Q: The target is the bacterial addiction module toxin RelE: MHYSLTIKRSALKEMQALPKADRTRLVAAIDALAENPHIGKLLKGNLSGLRRLRVGAYRVVYEINEDQVRILVLRVAHRKEVYR
The starting binder is a nanobody: QLQLVESGGGLVQPGGSLRLSCAASGFTFSDYSMAWVRQPHGKGLEYIATILPYDNTPWYSDSVKGRFTISRDNAKNTLYLQMNSLKPEDTAMYYCARLGRPIKGDSEFYKGQGTQVTVSS

The two are predicted to dock like this:
Amino acid sequence: MHYSLTIKRSALKEMQALPKADRTRLVAAIDALAENPHIGKLLKGNLSGLRRLRVGAYRVVYEINEDQVRILVLRVAHRKEVYR
Amino acid sequence: QLQLVESGGGLVQPGGSLRLSCAASGFTFSDYSMAWVRQPHGKGLEYIATILPYDNTPWYSDSVKGRFTISRDNAKNTLYLQMNSLKPEDTAMYYCARLGRPIKGDSEFYKGQGTQVTVSS
Repeated sequence: MHYSLTIKRSALKEMQALPKADRTRLVAAIDALAENPHIGKLLKGNLSGLRRLRVGAYRVVYEINEDQVRILVLRVAHRKEVYR
Repeated sequence: QLQLVESGGGLVQPGGSLRLSCAASGFTFSDYSMAWVRQPHGKGLEYIATILPYDNTPWYSDSVKGRFTISRDNAKNTLYLQMNSLKPEDTAMYYCARLGRPIKGDSEFYKGQGTQVTVSS
């Protein structure tokens, strides 16, 4: 099932600030979410309902709207900073 | 032109192992996420493993994590699935799939014809 992808403007800015090689890997990982949005780990606690995809030293935080068949990418940040 | 040809399926006893292969052609293999998807008889498709391009980060469904290993060889344009500790519930048609890249404007999903895996005593 193909999900539509939306990247929040702030997450897009986070990606654009990264080195080209890291951005290339992140784009490929985010693209994979459209075909299989469950490849990220379901988060708990304050972030319940969100998912996290690990890409090297970076994390992609996103949500799935199953009813609208949509994915919203909320954060792209270094693992030390992503949950702040 | 795009082809995905699976092989390596067969009949095995519970606890056994199989290695599936998928020969890919007609696209730049190393630039795409690849997946194994299975379909038990009379049921829907299930993603069981995905491997990202470039750094080859894998993902596994809970049903196969710890037992199956996805890998790829970009020099040979080949995707693999090593299946260990096979169970009867792993019985299904197994398909190699090339995932789309919607950000890159290449959103087409493709799967091959499949290879049957039957786990029975």
Where do they meet?

A: Mainly along the target's helix from Thr24 to Glu35, with the following loop at Asn36, His38 and Ile39 and a nearby strand carrying Leu5. Numbering is sequential along each chain, not an antibody scheme. All structures and binding effects here are computed, with nothing measured.

Q: What happens when the first round changes the nanobody's leucine 52 to threonine?

A: It is predicted to impair binding severely. Leu52 rests against the target's Ala29, whereas the variant cannot be placed reliably. A shorter, polar side chain probably suits that methyl group poorly.

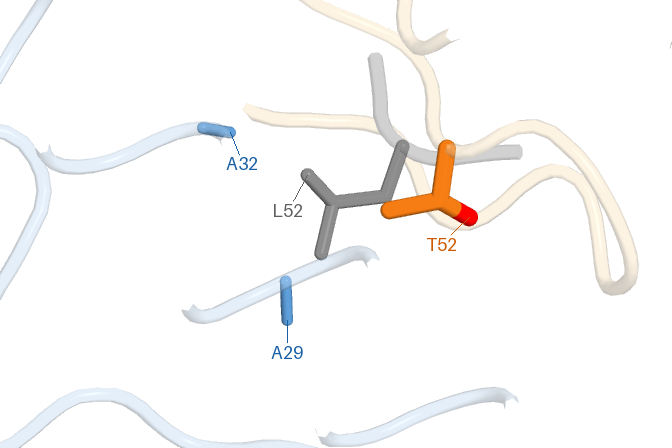
Leucine 52 to threonine, with the old side chain gray, the new one orange, and target residues Ala29 and Ala32 blue. Here and below, any dashes link polar atoms that lie close in one sampled model; only those that persist from model to model count as bonds in the text.

Q: And leucine 52 to valine with isoleucine 103 to threonine?

A: Predicted binding is about the same, so the start remains the baseline, the best design so far. Val52 only grazes the target's Ala29 and Ala32. Thr103 gives up the target's Leu5, Val27 and Ile30, but keeps a backbone hydrogen bond to Asp31 and adds one from its side chain, which may compensate.

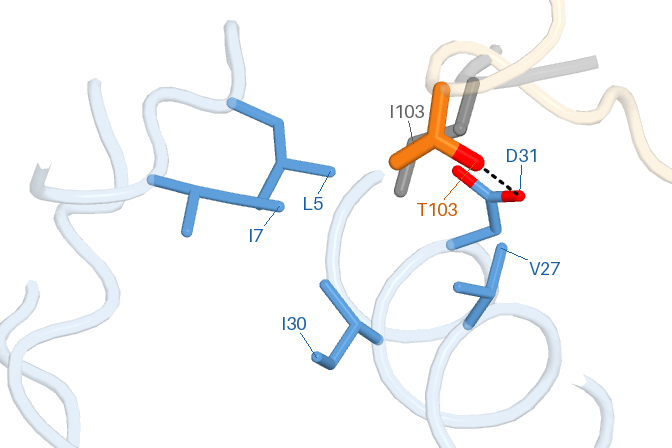
Isoleucine 103 to threonine, beside target Leu5, Val27, Ile30 and Asp31.

Q: What about proline 102 to valine?

A: That is computed to be unfavorable. Pro102 lies against the target's Asp31, and with valine the binding geometry is uncertain. Proline's ring may help hold this nanobody loop in shape.

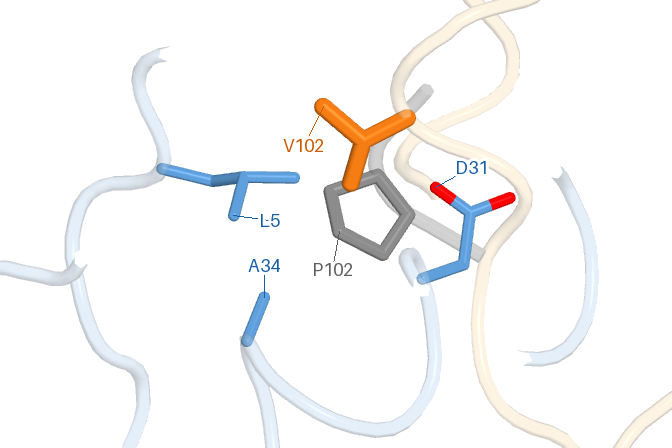
Proline 102 to valine, near target Leu5, Asp31 and Ala34.

Q: How does isoleucine 103 to leucine fare with phenylalanine 109 to methionine?

A: The pair is predicted to improve binding and becomes the baseline. Leu103 keeps isoleucine's contacts and also reaches the target's Ile7, while Met109 meets the target's Glu35 as phenylalanine does. Leucine may fit the hydrophobic patch better, though neither change is tested alone.

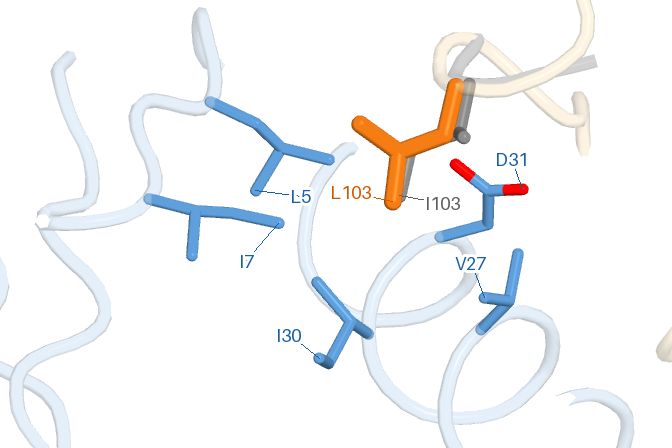
Isoleucine 103 to leucine, among target Leu5, Ile7, Val27, Ile30 and Asp31.

Q: Next, arginine 101 to tyrosine with methionine 109 to histidine?

A: Together they are computed to be highly unfavorable. In the baseline, Arg101 brushes the target's Asp31 and Met109 touches its Glu35. The variant has no dependable structure to show which change matters.

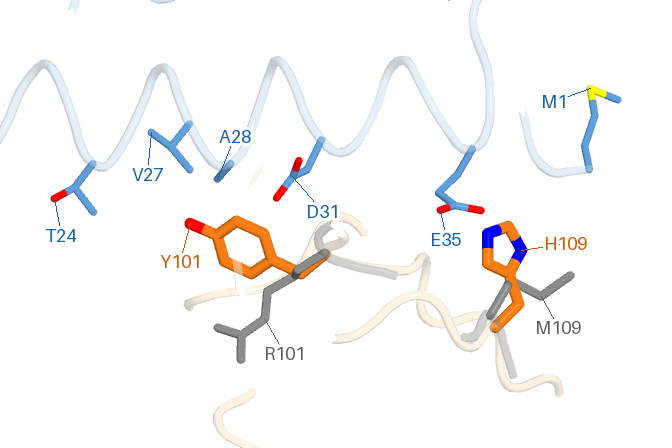
Arginine 101 to tyrosine and methionine 109 to histidine, with target residues including Asp31 and Glu35.

Q: What does leucine 99 to histidine do?

A: It is computed to be roughly neutral and is not kept. Leu99 contacts the target's Glu35, and His99 touches Ala32 as well, without evident benefit.

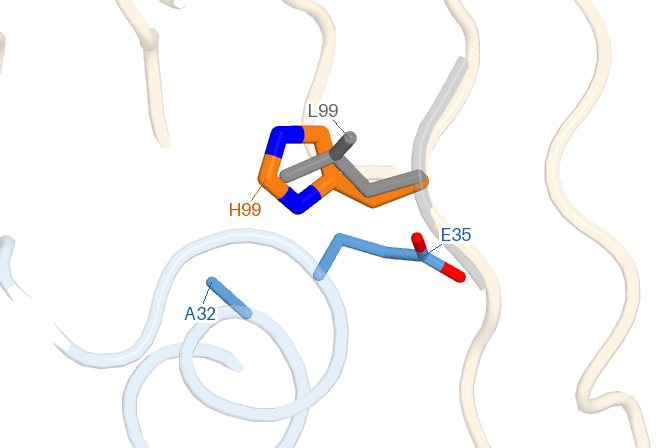
Leucine 99 to histidine, beside target Ala32 and Glu35.

Q: And leucine 52 to serine with proline 102 to asparagine?

A: This round is predicted to impair binding greatly. In the baseline, Leu52 covers the target's Ala29, and Pro102 now meets its His2, Leu5, Asp31 and Ala34. The variant's placement is unresolved. Both changes put polar groups where nonpolar ones make contact, a plausible cause.

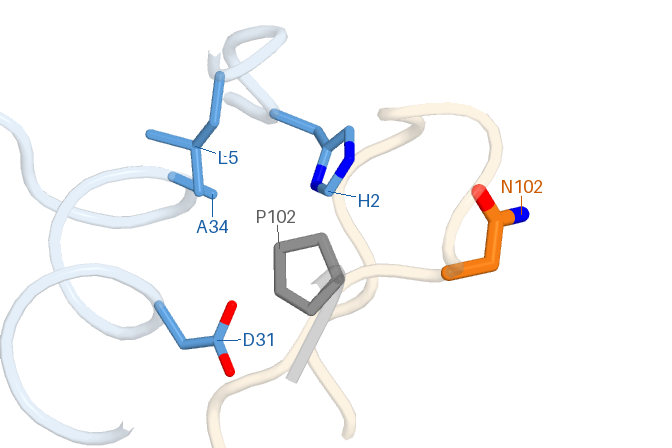
Proline 102 to asparagine, overlaid on the baseline's pose, near target His2, Leu5, Asp31 and Ala34.

Q: What comes of proline 53 to threonine with methionine 109 to serine?

A: The combination is computed to be favorable, and both changes enter the baseline. Thr53 touches the target's Ala28 more lightly than proline does, Ser109 stays against its Glu35, and the nanobody's Asp55 loses the target's Arg25. These contacts do not explain the gain.

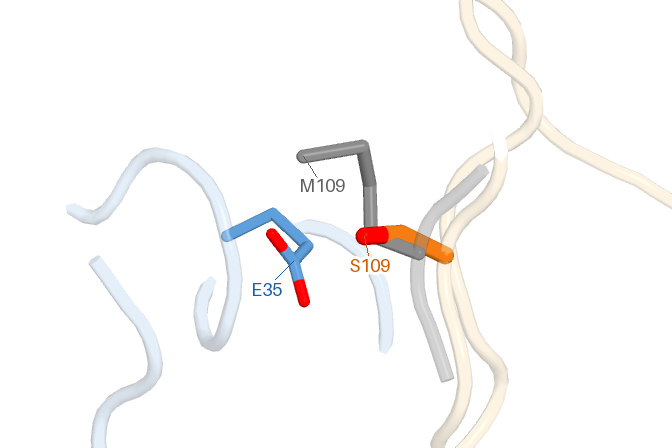
Methionine 109 to serine, beside target Glu35.

Q: How about leucine 99 to valine with arginine 101 to tyrosine?

A: They are predicted to impair binding sharply. In this baseline, Leu99 sits against the target's Ala32 and Glu35, and Arg101 against its Asp31. No trustworthy arrangement emerges for the variant, leaving the blame undivided.

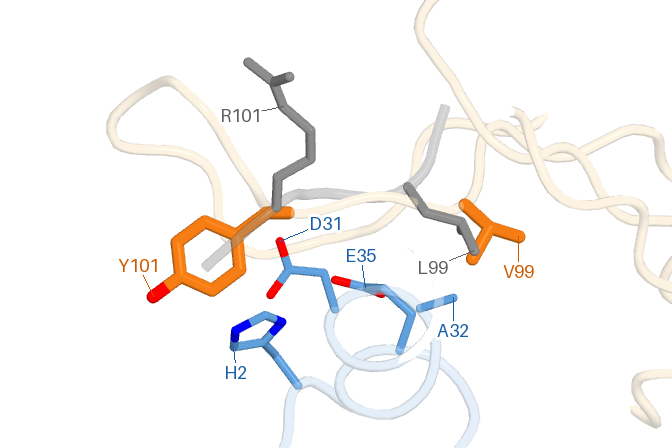
Leucine 99 to valine and arginine 101 to tyrosine, near target Asp31, Ala32 and Glu35.

Q: And arginine 101 to tyrosine alone?

A: By itself it is computed to be strongly unfavorable, again without a reliable complex. Arginine's positive charge may suit the target's acidic Asp31, or a rigid ring may not fit. This change could account for both earlier rounds containing it, though that does not clear its partners.

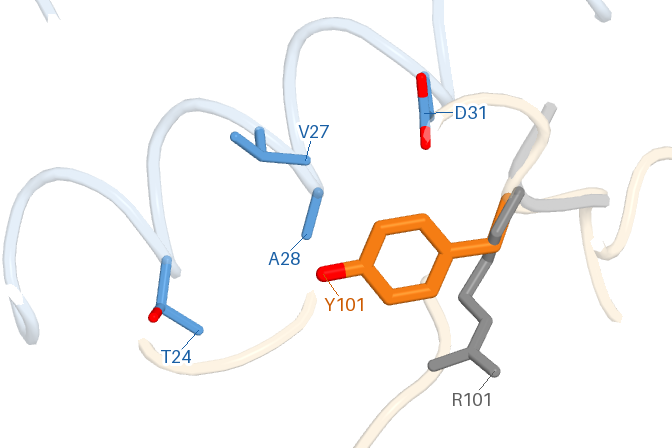
Arginine 101 to tyrosine, with target Thr24, Val27, Ala28 and Asp31.

Q: What about serine 33 to asparagine with threonine 53 to serine?

A: That pair is predicted to impair binding. Asn33 turns a glancing contact into a hydrogen bond with the backbone of the target's Ala28, which Ser53 skims as threonine does. The nanobody's Asp55 gains a salt bridge to the target's Arg25, but its Tyr54, Trp59 and Leu99 lose the target's Ala28, Asn36 and Ala32, respectively. The new polar bonds apparently do not repay the lost packing.

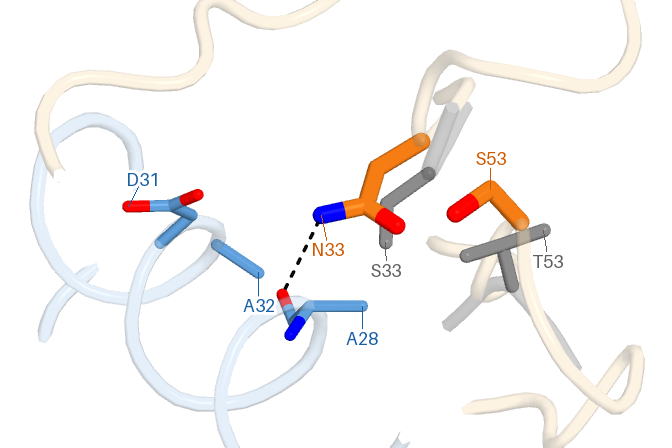
Serine 33 to asparagine and threonine 53 to serine, near target Ala28, Asp31 and Ala32.

Q: How does leucine 99 to phenylalanine fare?

A: It is predicted to improve binding and joins the baseline. Phe99 keeps the target's Ala32 and Glu35 and extends to Asn36, although the nanobody's Pro102 loses the target's Ala34. The broad nonpolar ring seems to cover the helix end better than leucine or the smaller, more polar histidine.

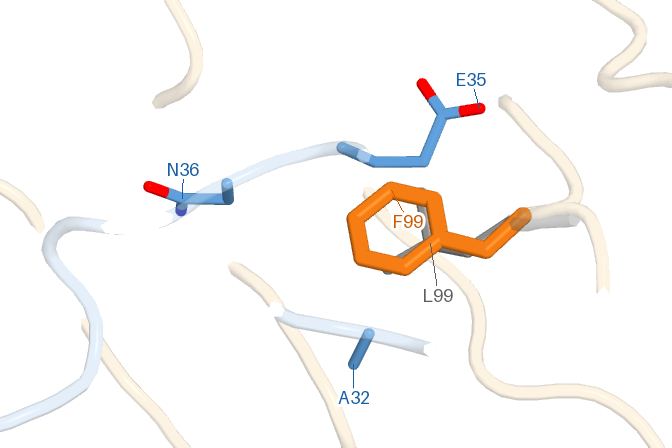
Leucine 99 to phenylalanine, beside target Ala32, Glu35 and Asn36.

Q: Then leucine 52 to phenylalanine with phenylalanine 99 to asparagine?

A: The computed effect is very unfavorable. Phe52 leaves the target's Ala29 for Ala32 and Ile39, while Asn99 retains only Glu35. The nanobody's Tyr54 also shifts, from the target's Thr24 toward Ala29 and Val55. Extra bulk at 52 and lost coverage at 99 may both contribute.

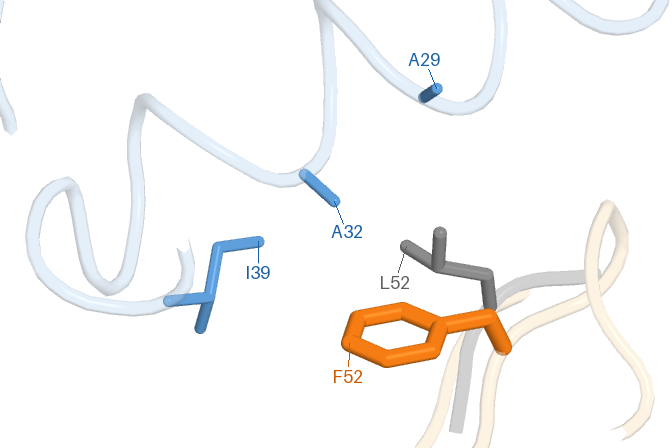
Leucine 52 to phenylalanine, with target Ala29, Ala32 and Ile39.

Q: And tyrosine 54 to threonine with tryptophan 59 to phenylalanine?

A: These are predicted to impair binding. Thr54 keeps the target's Thr24 and Arg25 but misses Ala28. Phe59 keeps the target's Ile39 and trades Asn36 for Leu53, but lacks tryptophan's ring NH and loses the hydrogen bond to the His38 backbone. Either change could be responsible.

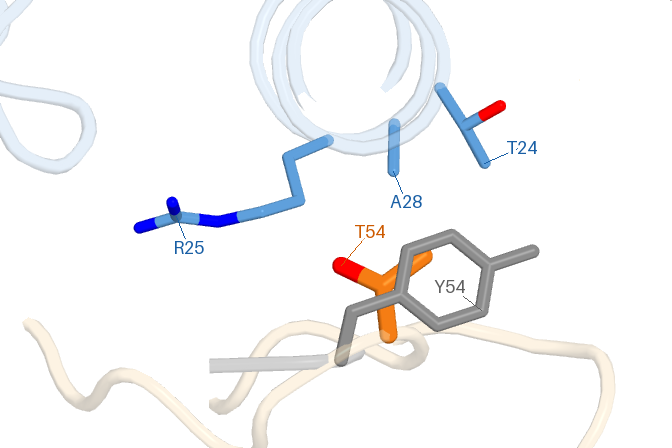
Tyrosine 54 to threonine, beside target Thr24, Arg25 and Ala28.

Q: What about leucine 103 to phenylalanine with serine 109 to aspartate?

A: This round is computed to be severely unfavorable. In the baseline, Leu103 occupies the hydrophobic patch and Ser109 now hydrogen-bonds to the target's Glu35. The variant cannot be positioned with confidence, so crowding by the ring and repulsion between the acids are only possibilities.

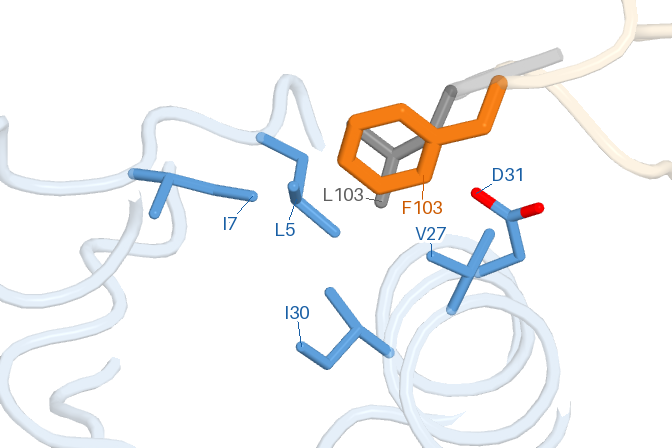
Leucine 103 to phenylalanine, among target Leu5, Ile7, Val27, Ile30 and Asp31.

Q: And leucine 103 to valine with serine 109 to asparagine?

A: They too are predicted to impair binding greatly. Asn109 preserves the hydrogen bond to the target's Glu35, but Val103 loses its Leu5, Ile7 and Ile30, keeping Val27 and Asp31. Shorter reach is a reasonable suspect, though unproven: similarly sized threonine, with its extra hydrogen bond, is tolerated in an earlier pairing.

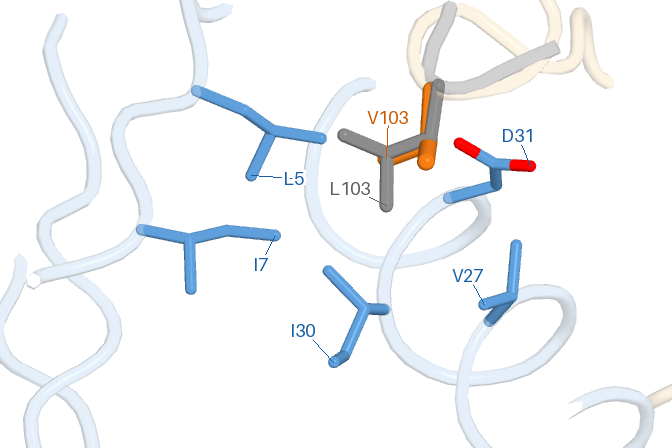
Leucine 103 to valine, among target Leu5, Ile7, Val27, Ile30 and Asp31.

Q: What does tyrosine 54 to arginine do?

A: It is computed to be unfavorable. Arg54 touches the target's Thr24 and Arg25 but loses Ala28, and the nanobody's Lys104 loses the target's Val27. Both losses also occur in the Thr54 variant, suggesting that tyrosine's ring helps seat the nanobody on the helix.

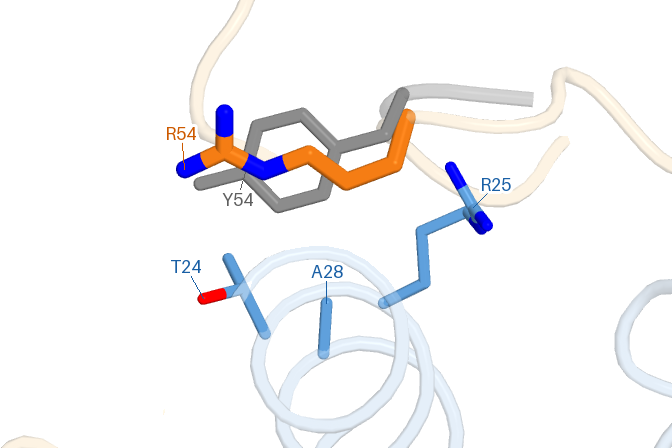
Tyrosine 54 to arginine, beside target Thr24, Arg25 and Ala28.

Q: Which design ranks highest overall?

A: The one combining proline 53 to threonine, leucine 99 to phenylalanine, isoleucine 103 to leucine and phenylalanine 109 to serine. It is predicted to bind far better than the start, with a confidently modelled interface. Its sequence is: QLQLVESGGGLVQPGGSLRLSCAASGFTFSDYSMAWVRQPHGKGLEYIATILTYDNTPWYSDSVKGRFTISRDNAKNTLYLQMNSLKPEDTAMYYCARFGRPLKGDSESYKGQGTQVTVSS

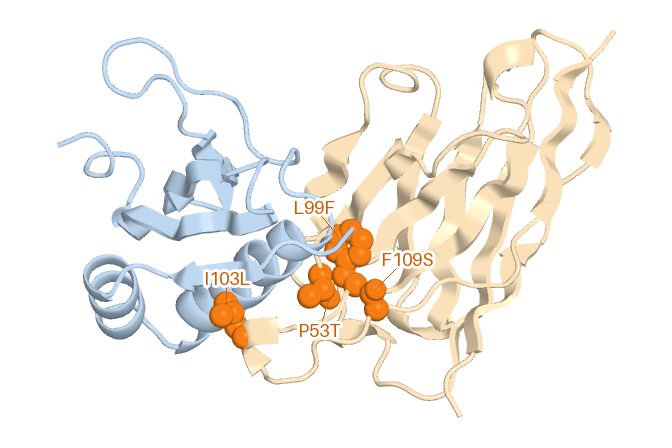
The final complex, with the target pale blue, the nanobody pale orange, and side chains that differ from the start as orange spheres.

Q: So what does this target want from a binder?

A: The predictions favor well-sized nonpolar groups along its helix. The nanobody's Leu52 covers the target's Ala29, Tyr54 spans its Thr24, Arg25 and Ala28, and Phe99 covers its Ala32, Glu35 and Asn36. Leu103 reaches the target's Leu5, Ile7, Val27 and Ile30 while its backbone bonds to Asp31.

Around these, they favor keeping the nanobody's Arg101 and Pro102, with Trp59 and Ser109 as hydrogen-bond donors to the target's His38 backbone and Glu35. The evidence for positions 59, 103 and 109 comes only from paired changes.

They disfavor small polar residues at 52, arginine at 54, tyrosine at 101, valine at 102, and giving up packing along the helix, even in exchange for new polar bonds.